The target is HNS binding protein, from unclassified Studiervirinae.

Target sequence: MTEQQELTLALDTLNLEAHTMTHQFKVEFTFTCVSSAEEIAELIGHIHEVVTEPADSGRFTVEQRIFCKLALQAGEKEGIEGVVREALRFNIRKGMPEALKGEIPDCWKHSPFKVVAL

Starting binder: NILFSFEMETEEGTEVMLYVYEEDGETLYYISVKYYEDDEDGDGKLKEVTLSAIAKNAKEFLEIIKELKNSKIDKKVVDKLIKIAEKLVAEQ

All structures and binding outcomes here were predicted by computer rather than measured.

The first mutant changed binder glutamate 23 to aspartate. Glu23, on the second strand, rested against target Ala55 and formed a salt bridge with Arg65. The swap was predicted to destabilize the complex greatly, and no reliable binding mode emerged. Aspartate keeps the charge but is one carbon shorter, so reach probably mattered.

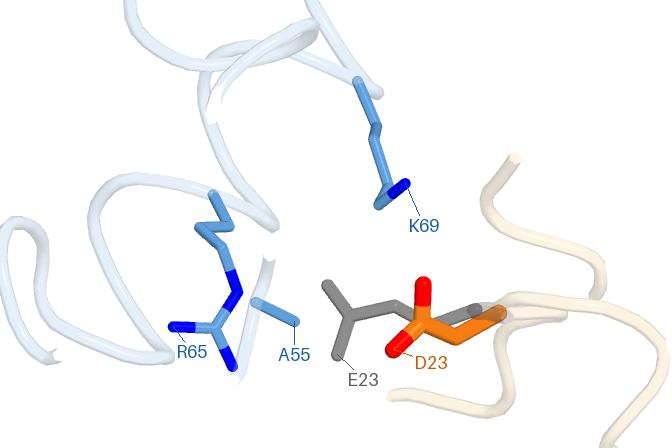
Glutamate 23 to aspartate, overlaid on the earlier pose, with the old side chain gray, the new one orange, and target Ala55, Arg65 and Lys69 blue. Throughout, dashed lines are the polar contacts of just the one model drawn; only those that persist from model to model count as bonds in the text.

Next came glutamate 7 to phenylalanine with leucine 46 to proline. Glu7, on the first strand, bridged target Arg89 and Arg93, while Leu46, on the fourth, touched target Lys109. The pair was expected to hurt badly, and the binder could not be placed with confidence. Lost salt bridges or a proline disrupting the strand could each explain that.

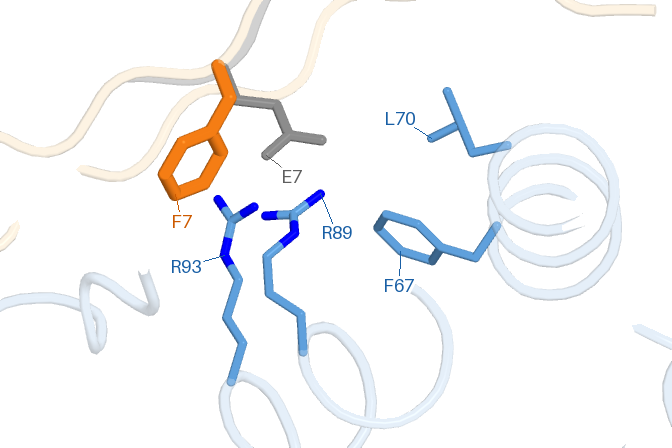
Glutamate 7 to phenylalanine, overlaid on the earlier pose, with target Phe67, Leu70, Arg89 and Arg93.

Another mutant combined glutamate 9 to asparagine with isoleucine 54 to valine. Glu9 paired with target Arg93 and touched Pro112; Ile54 lay against target Val62. Predicted affinity was about the same, so neither swap was kept. Asn9 met target Lys114 instead, Val54 retained its contact, and binder Tyr36 picked up target His110 and Pro112. The Glu9 salt bridge therefore looked dispensable.

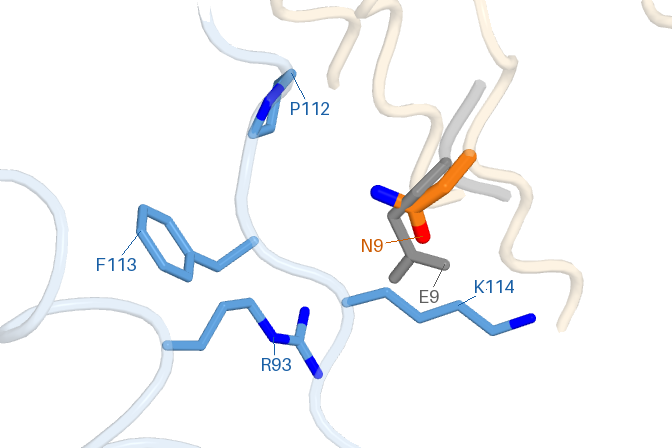
Glutamate 9 to asparagine, with target Arg93, Pro112, Phe113 and Lys114.

Glutamate 23 to arginine reversed the binder charge facing target Arg65. This was expected to reduce affinity sharply. No dependable pose was found, but repulsion between the two arginines was a plausible cause.

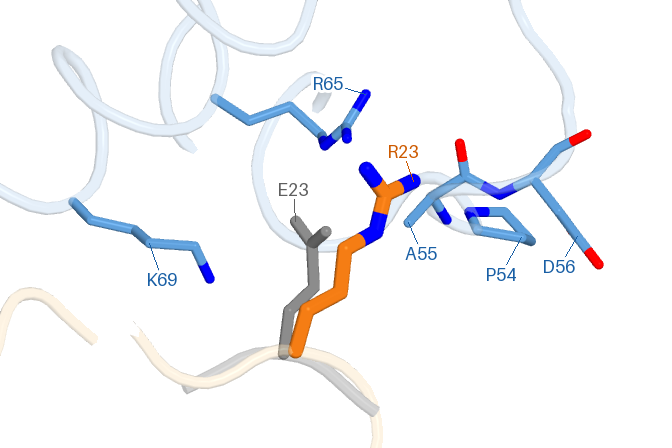
Glutamate 23 to arginine, overlaid on the earlier pose, near target Ala55, Arg65 and Lys69.

Glutamate 7 to asparagine was paired with tyrosine 21 to phenylalanine, altering the partner of target Arg89 and Arg93 and a ring lying against target Ile66 and Lys69. Strong destabilization was predicted, with the binder's placement uncertain. I would suspect the lost charge, though the missing hydroxyl was not tested separately.

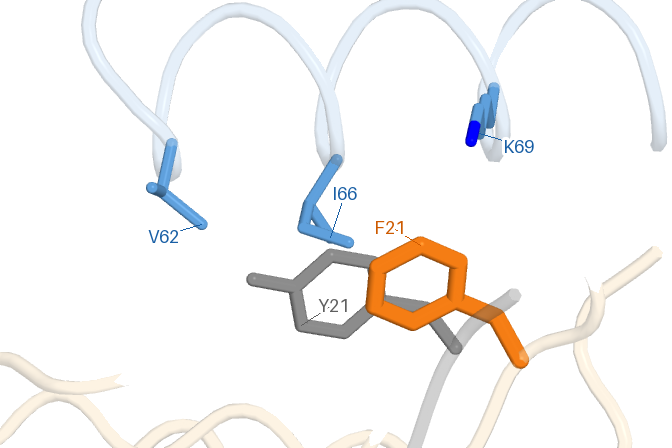
Tyrosine 21 to phenylalanine, with target Val62, Ile66 and Lys69.

Glutamate 9 to lysine and methionine 17 to lysine followed. Both old residues contacted target Arg93, and Met17, on the second strand, also touched target Phe67. These swaps were expected to hurt. Their contacts could not be assigned reliably, but two added positive charges probably sat poorly beside that arginine.

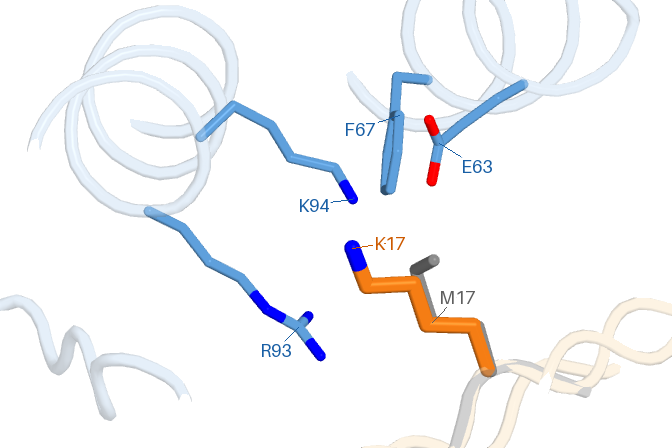
Methionine 17 to lysine, overlaid on the earlier pose, with target Glu63, Phe67, Arg93 and Lys94.

Methionine 17 to aspartate, still on the starting binder, replaced that same neighbor of target Phe67 and Arg93. It was predicted to stabilize the complex greatly and became the working design. Asp17 formed salt bridges with target Arg93 and Lys94, and the backbone of binder Val16 gained a hydrogen bond to that arginine. Charge pairing apparently outweighed both the lost hydrophobic contact and the nearness of target Glu63.

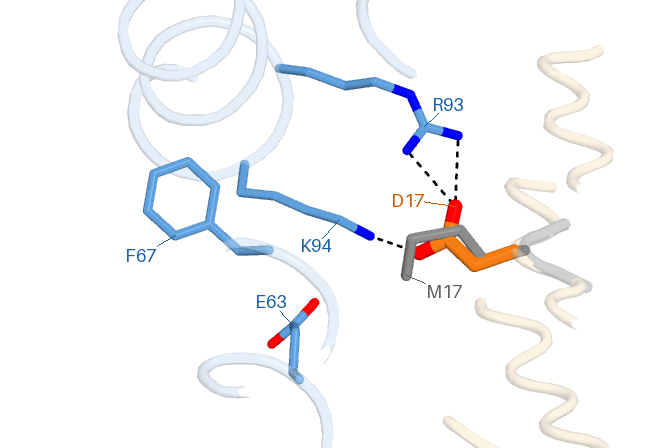
Methionine 17 to aspartate, with target Glu63, Phe67, Arg93 and Lys94.

Leucine 46 to phenylalanine enlarged the binder residue beside target Lys109. It was expected neither to help nor to hurt, and was set aside. The ring additionally reached target Cys107 and Trp108, so broader contact alone seemed insufficient.

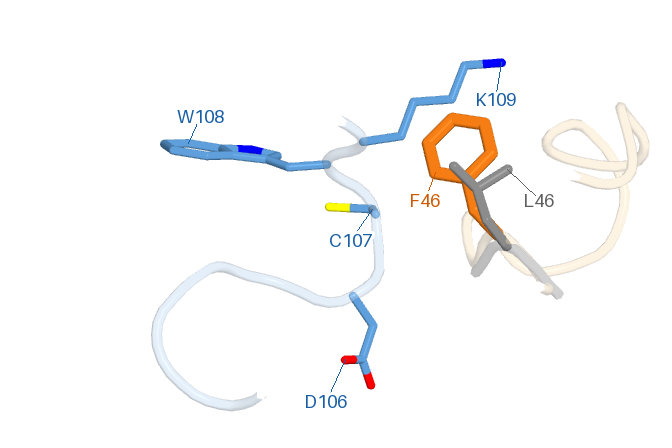
Leucine 46 to phenylalanine, with target Asp106, Cys107, Trp108 and Lys109.

Then came glutamate 7 to aspartate with glutamate 23 to tyrosine. In the working design, Glu7 bridged target Arg89 and Arg93, and Glu23 bridged target Arg65 and Lys69. The mutant was expected to reduce affinity severely and gave no trustworthy pose. Shortening one acid and removing the other may have weakened both anchors.

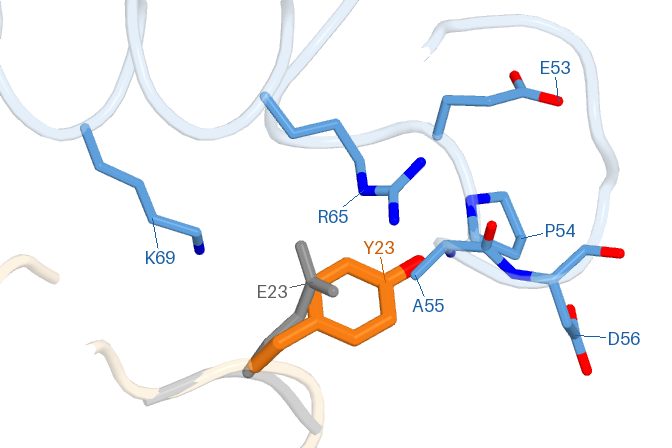
Glutamate 23 to tyrosine, overlaid on the earlier pose, near target Ala55, Arg65 and Lys69.

Leucine 46 to phenylalanine returned alongside glutamate 48 to glutamine. Leu46 touched target Lys109, while Glu48, on the same strand, paired with target Lys101 but sat near target Glu98. Together the swaps were expected to enhance affinity, and both were kept. Phe46 lay against target Cys107, Trp108 and Lys109 and made a backbone-to-backbone hydrogen bond with Asp106. Gln48 only grazed target Lys101, and binder Lys34 now paired with target Glu98. Since Phe46 alone had been neutral, the gain seemed to need Gln48, perhaps because it relieved repulsion between acids.

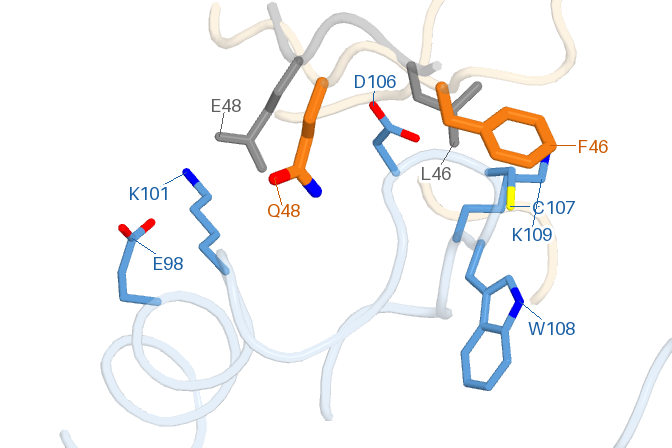
Leucine 46 to phenylalanine and glutamate 48 to glutamine, with target Glu98, Lys101 and Asp106 through Lys109.

Glutamate 26 to lysine and serine 52 to lysine changed residues on the third and fourth strands that had no consistent target contact. This mutant was predicted to stabilize the complex and became the working design. Lys26 still had no steady partner, but Lys52 formed a salt bridge with target Glu63, which also gained a hydrogen bond from binder Tyr30 and no longer crowded binder Asp17. Binder Glu15 lost its bridge to target Arg93. Lys52 looked the likelier contributor, although neither swap was isolated.

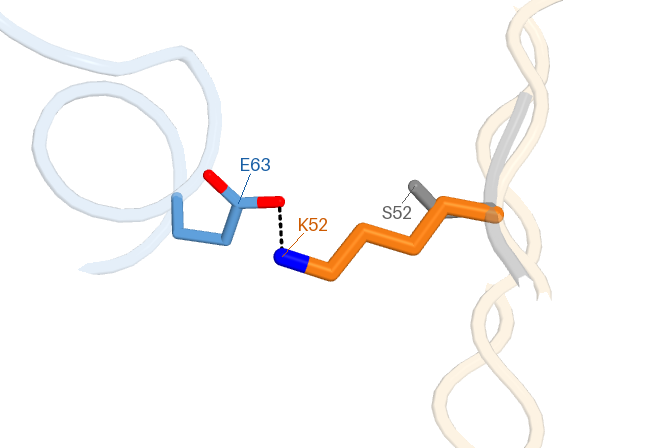
Serine 52 to lysine, with target Glu63.

Tyrosine 36 to tryptophan came with aspartate 38 to glutamate, both on the third strand. Tyr36 touched target Lys109 and hydrogen bonded to the His110 backbone; Asp38 had no regular partner. Predicted stability was essentially unchanged, and the working design stood. Trp36 preserved those interactions and leaned on target His110, while Glu38 remained unengaged. The larger ring apparently did much the same job.

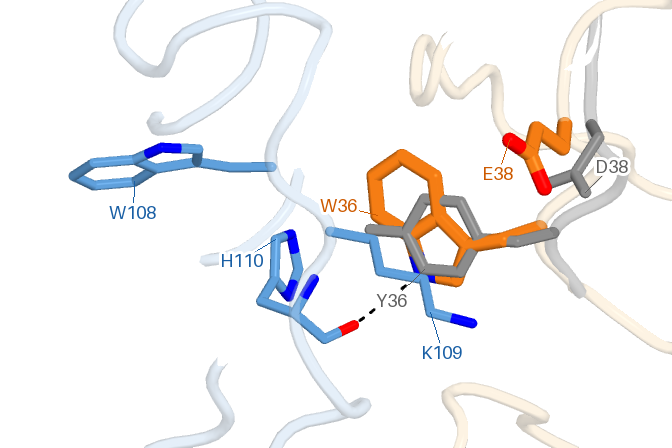
Tyrosine 36 to tryptophan and aspartate 38 to glutamate, with target Trp108, Lys109 and His110.

Glutamate 22 to serine was combined with glutamate 23 to arginine. Glu22 bonded to target Lys69 through its backbone, whereas Glu23 used its charge to hold target Arg65 and Lys69. The combination was expected to hurt greatly. Ser22 kept the backbone bond, but Arg23 touched only target Ala55. The lost salt bridges were the likely cause, consistent with the earlier swaps at 23.

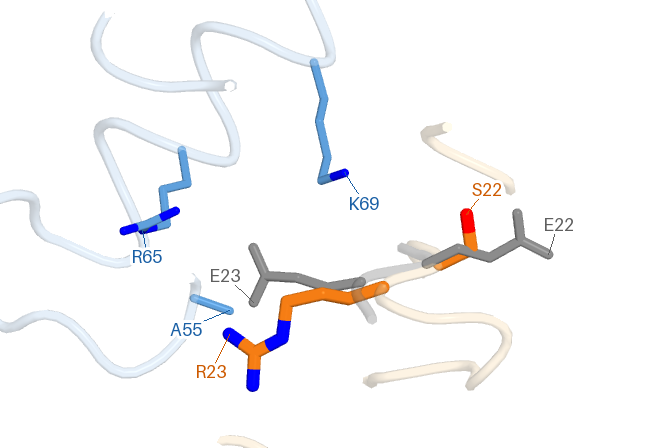
Glutamate 23 to arginine and glutamate 22 to serine, with target Ala55, Arg65 and Lys69.

Glutamate 9 to aspartate shortened a binder acid that paired with target Arg93 and touched Pro112 and Lys114. Little change in affinity was expected, and the swap was not adopted. Asp9 kept all these contacts, suggesting that length mattered less here than at binder position 23.

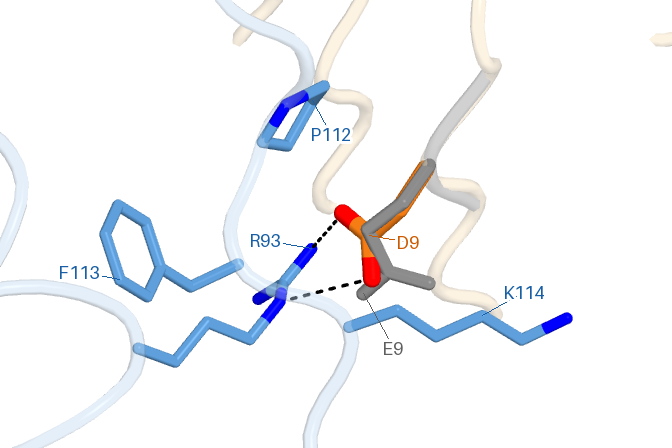
Glutamate 9 to aspartate, with target Arg93, Pro112, Phe113 and Lys114.

Isoleucine 2 to valine accompanied glutamate 9 to lysine. Ile2, in a loop, rested against target Lys69 and Leu70, and Glu9 bridged target Arg93. This mutant was predicted to destabilize the complex substantially. Val2 lost touch with target Lys69, Lys9 put positive charge beside target Arg93, and binder Glu23 and Lys34 lost their bridges to target Lys69 and Glu98, respectively. With asparagine and aspartate tolerated at 9, repulsion seemed a better explanation than simply losing the acid, though Val2 may have contributed.

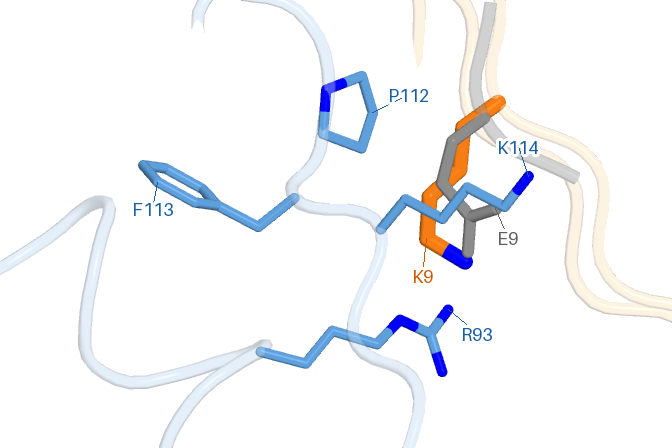
Glutamate 9 to lysine, with target Arg93, Pro112, Phe113 and Lys114.

Glutamate 7 to methionine and glutamate 11 to lysine replaced the partner of target Arg89 and Arg93 and a loop residue paired with target Lys26. Reduced affinity was predicted. Met7 still lay against target Arg93, and Lys11 merely brushed target Ser111. The missing salt bridges at either site could account for the decline.

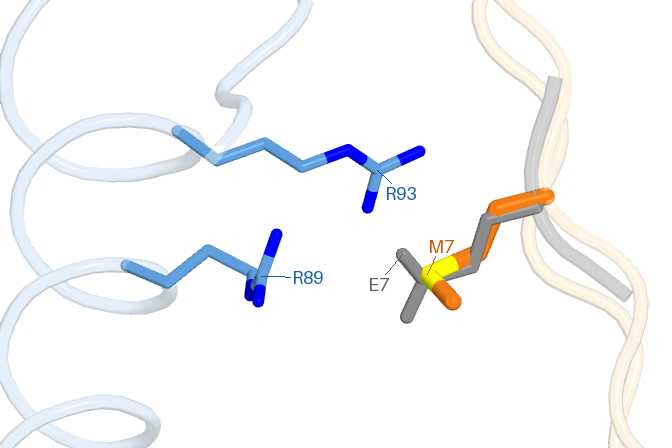
Glutamate 7 to methionine, with target Arg89 and Arg93.

Glutamate 22 to arginine was tried with tyrosine 36 to lysine. The Glu22 backbone bonded to target Lys69, and Tyr36 contacted target Lys109 and His110. The pair was expected to hurt. Those contacts survived, but binder Lys34 lost target Glu98 and sat near target Lys94, while binder Phe46 lost target Asp106 and Cys107. The local contacts did not explain the result; extra positive charge near target lysines may have shifted the fit.

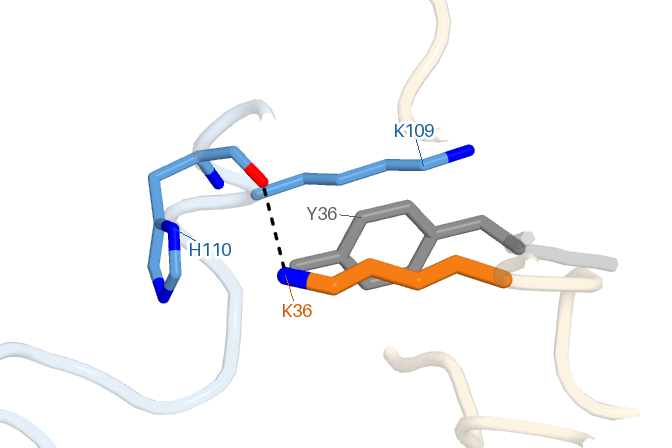
Tyrosine 36 to lysine, with target Lys109 and His110.

The best design overall carried methionine 17 to aspartate, glutamate 26 to lysine, leucine 46 to phenylalanine, glutamate 48 to glutamine and serine 52 to lysine. Together these were predicted to stabilize the complex greatly relative to the start, with a confidently modelled interface.

Final binder: NILFSFEMETEEGTEVDLYVYEEDGKTLYYISVKYYEDDEDGDGKFKQVTLKAIAKNAKEFLEIIKELKNSKIDKKVVDKLIKIAEKLVAEQ

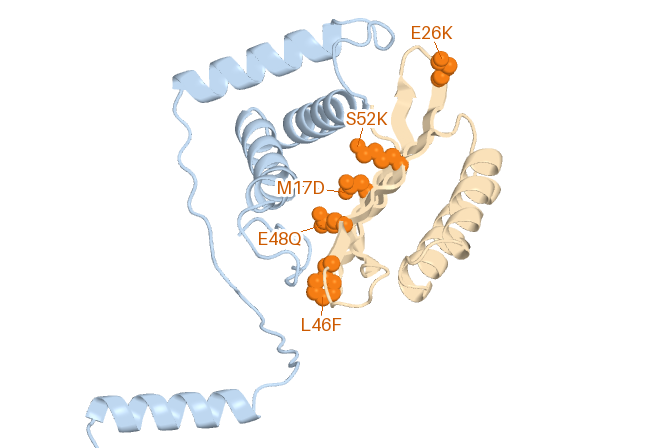
The whole final complex, with the target pale blue, the binder pale orange and the changed side chains as orange spheres.

For this target, the predictions favored binder acids facing its basic residues: Glu23 against target Arg65 and Lys69, Glu7 against target Arg89 and Arg93, and Asp17 against target Arg93 and Lys94. Near the target's acids they favored a design with Lys52 facing target Glu63, and Lys34 paired with target Glu98 alongside a neutral Gln48. Binder Tyr19, Tyr21 and Tyr30 covered the target's helical patch of Val62, Ile66 and Leu70, while binder Tyr36 and Phe46 lined the loop around target Lys109, where extra bulk alone brought no predicted gain.

The clearest thing to avoid was replacing binder Glu23, even with aspartate. The predictions also disfavored mutants that replaced Glu7, put lysine at binder positions 9, 11, 17 or 36, or put proline at 46, although those warnings all rested on paired swaps.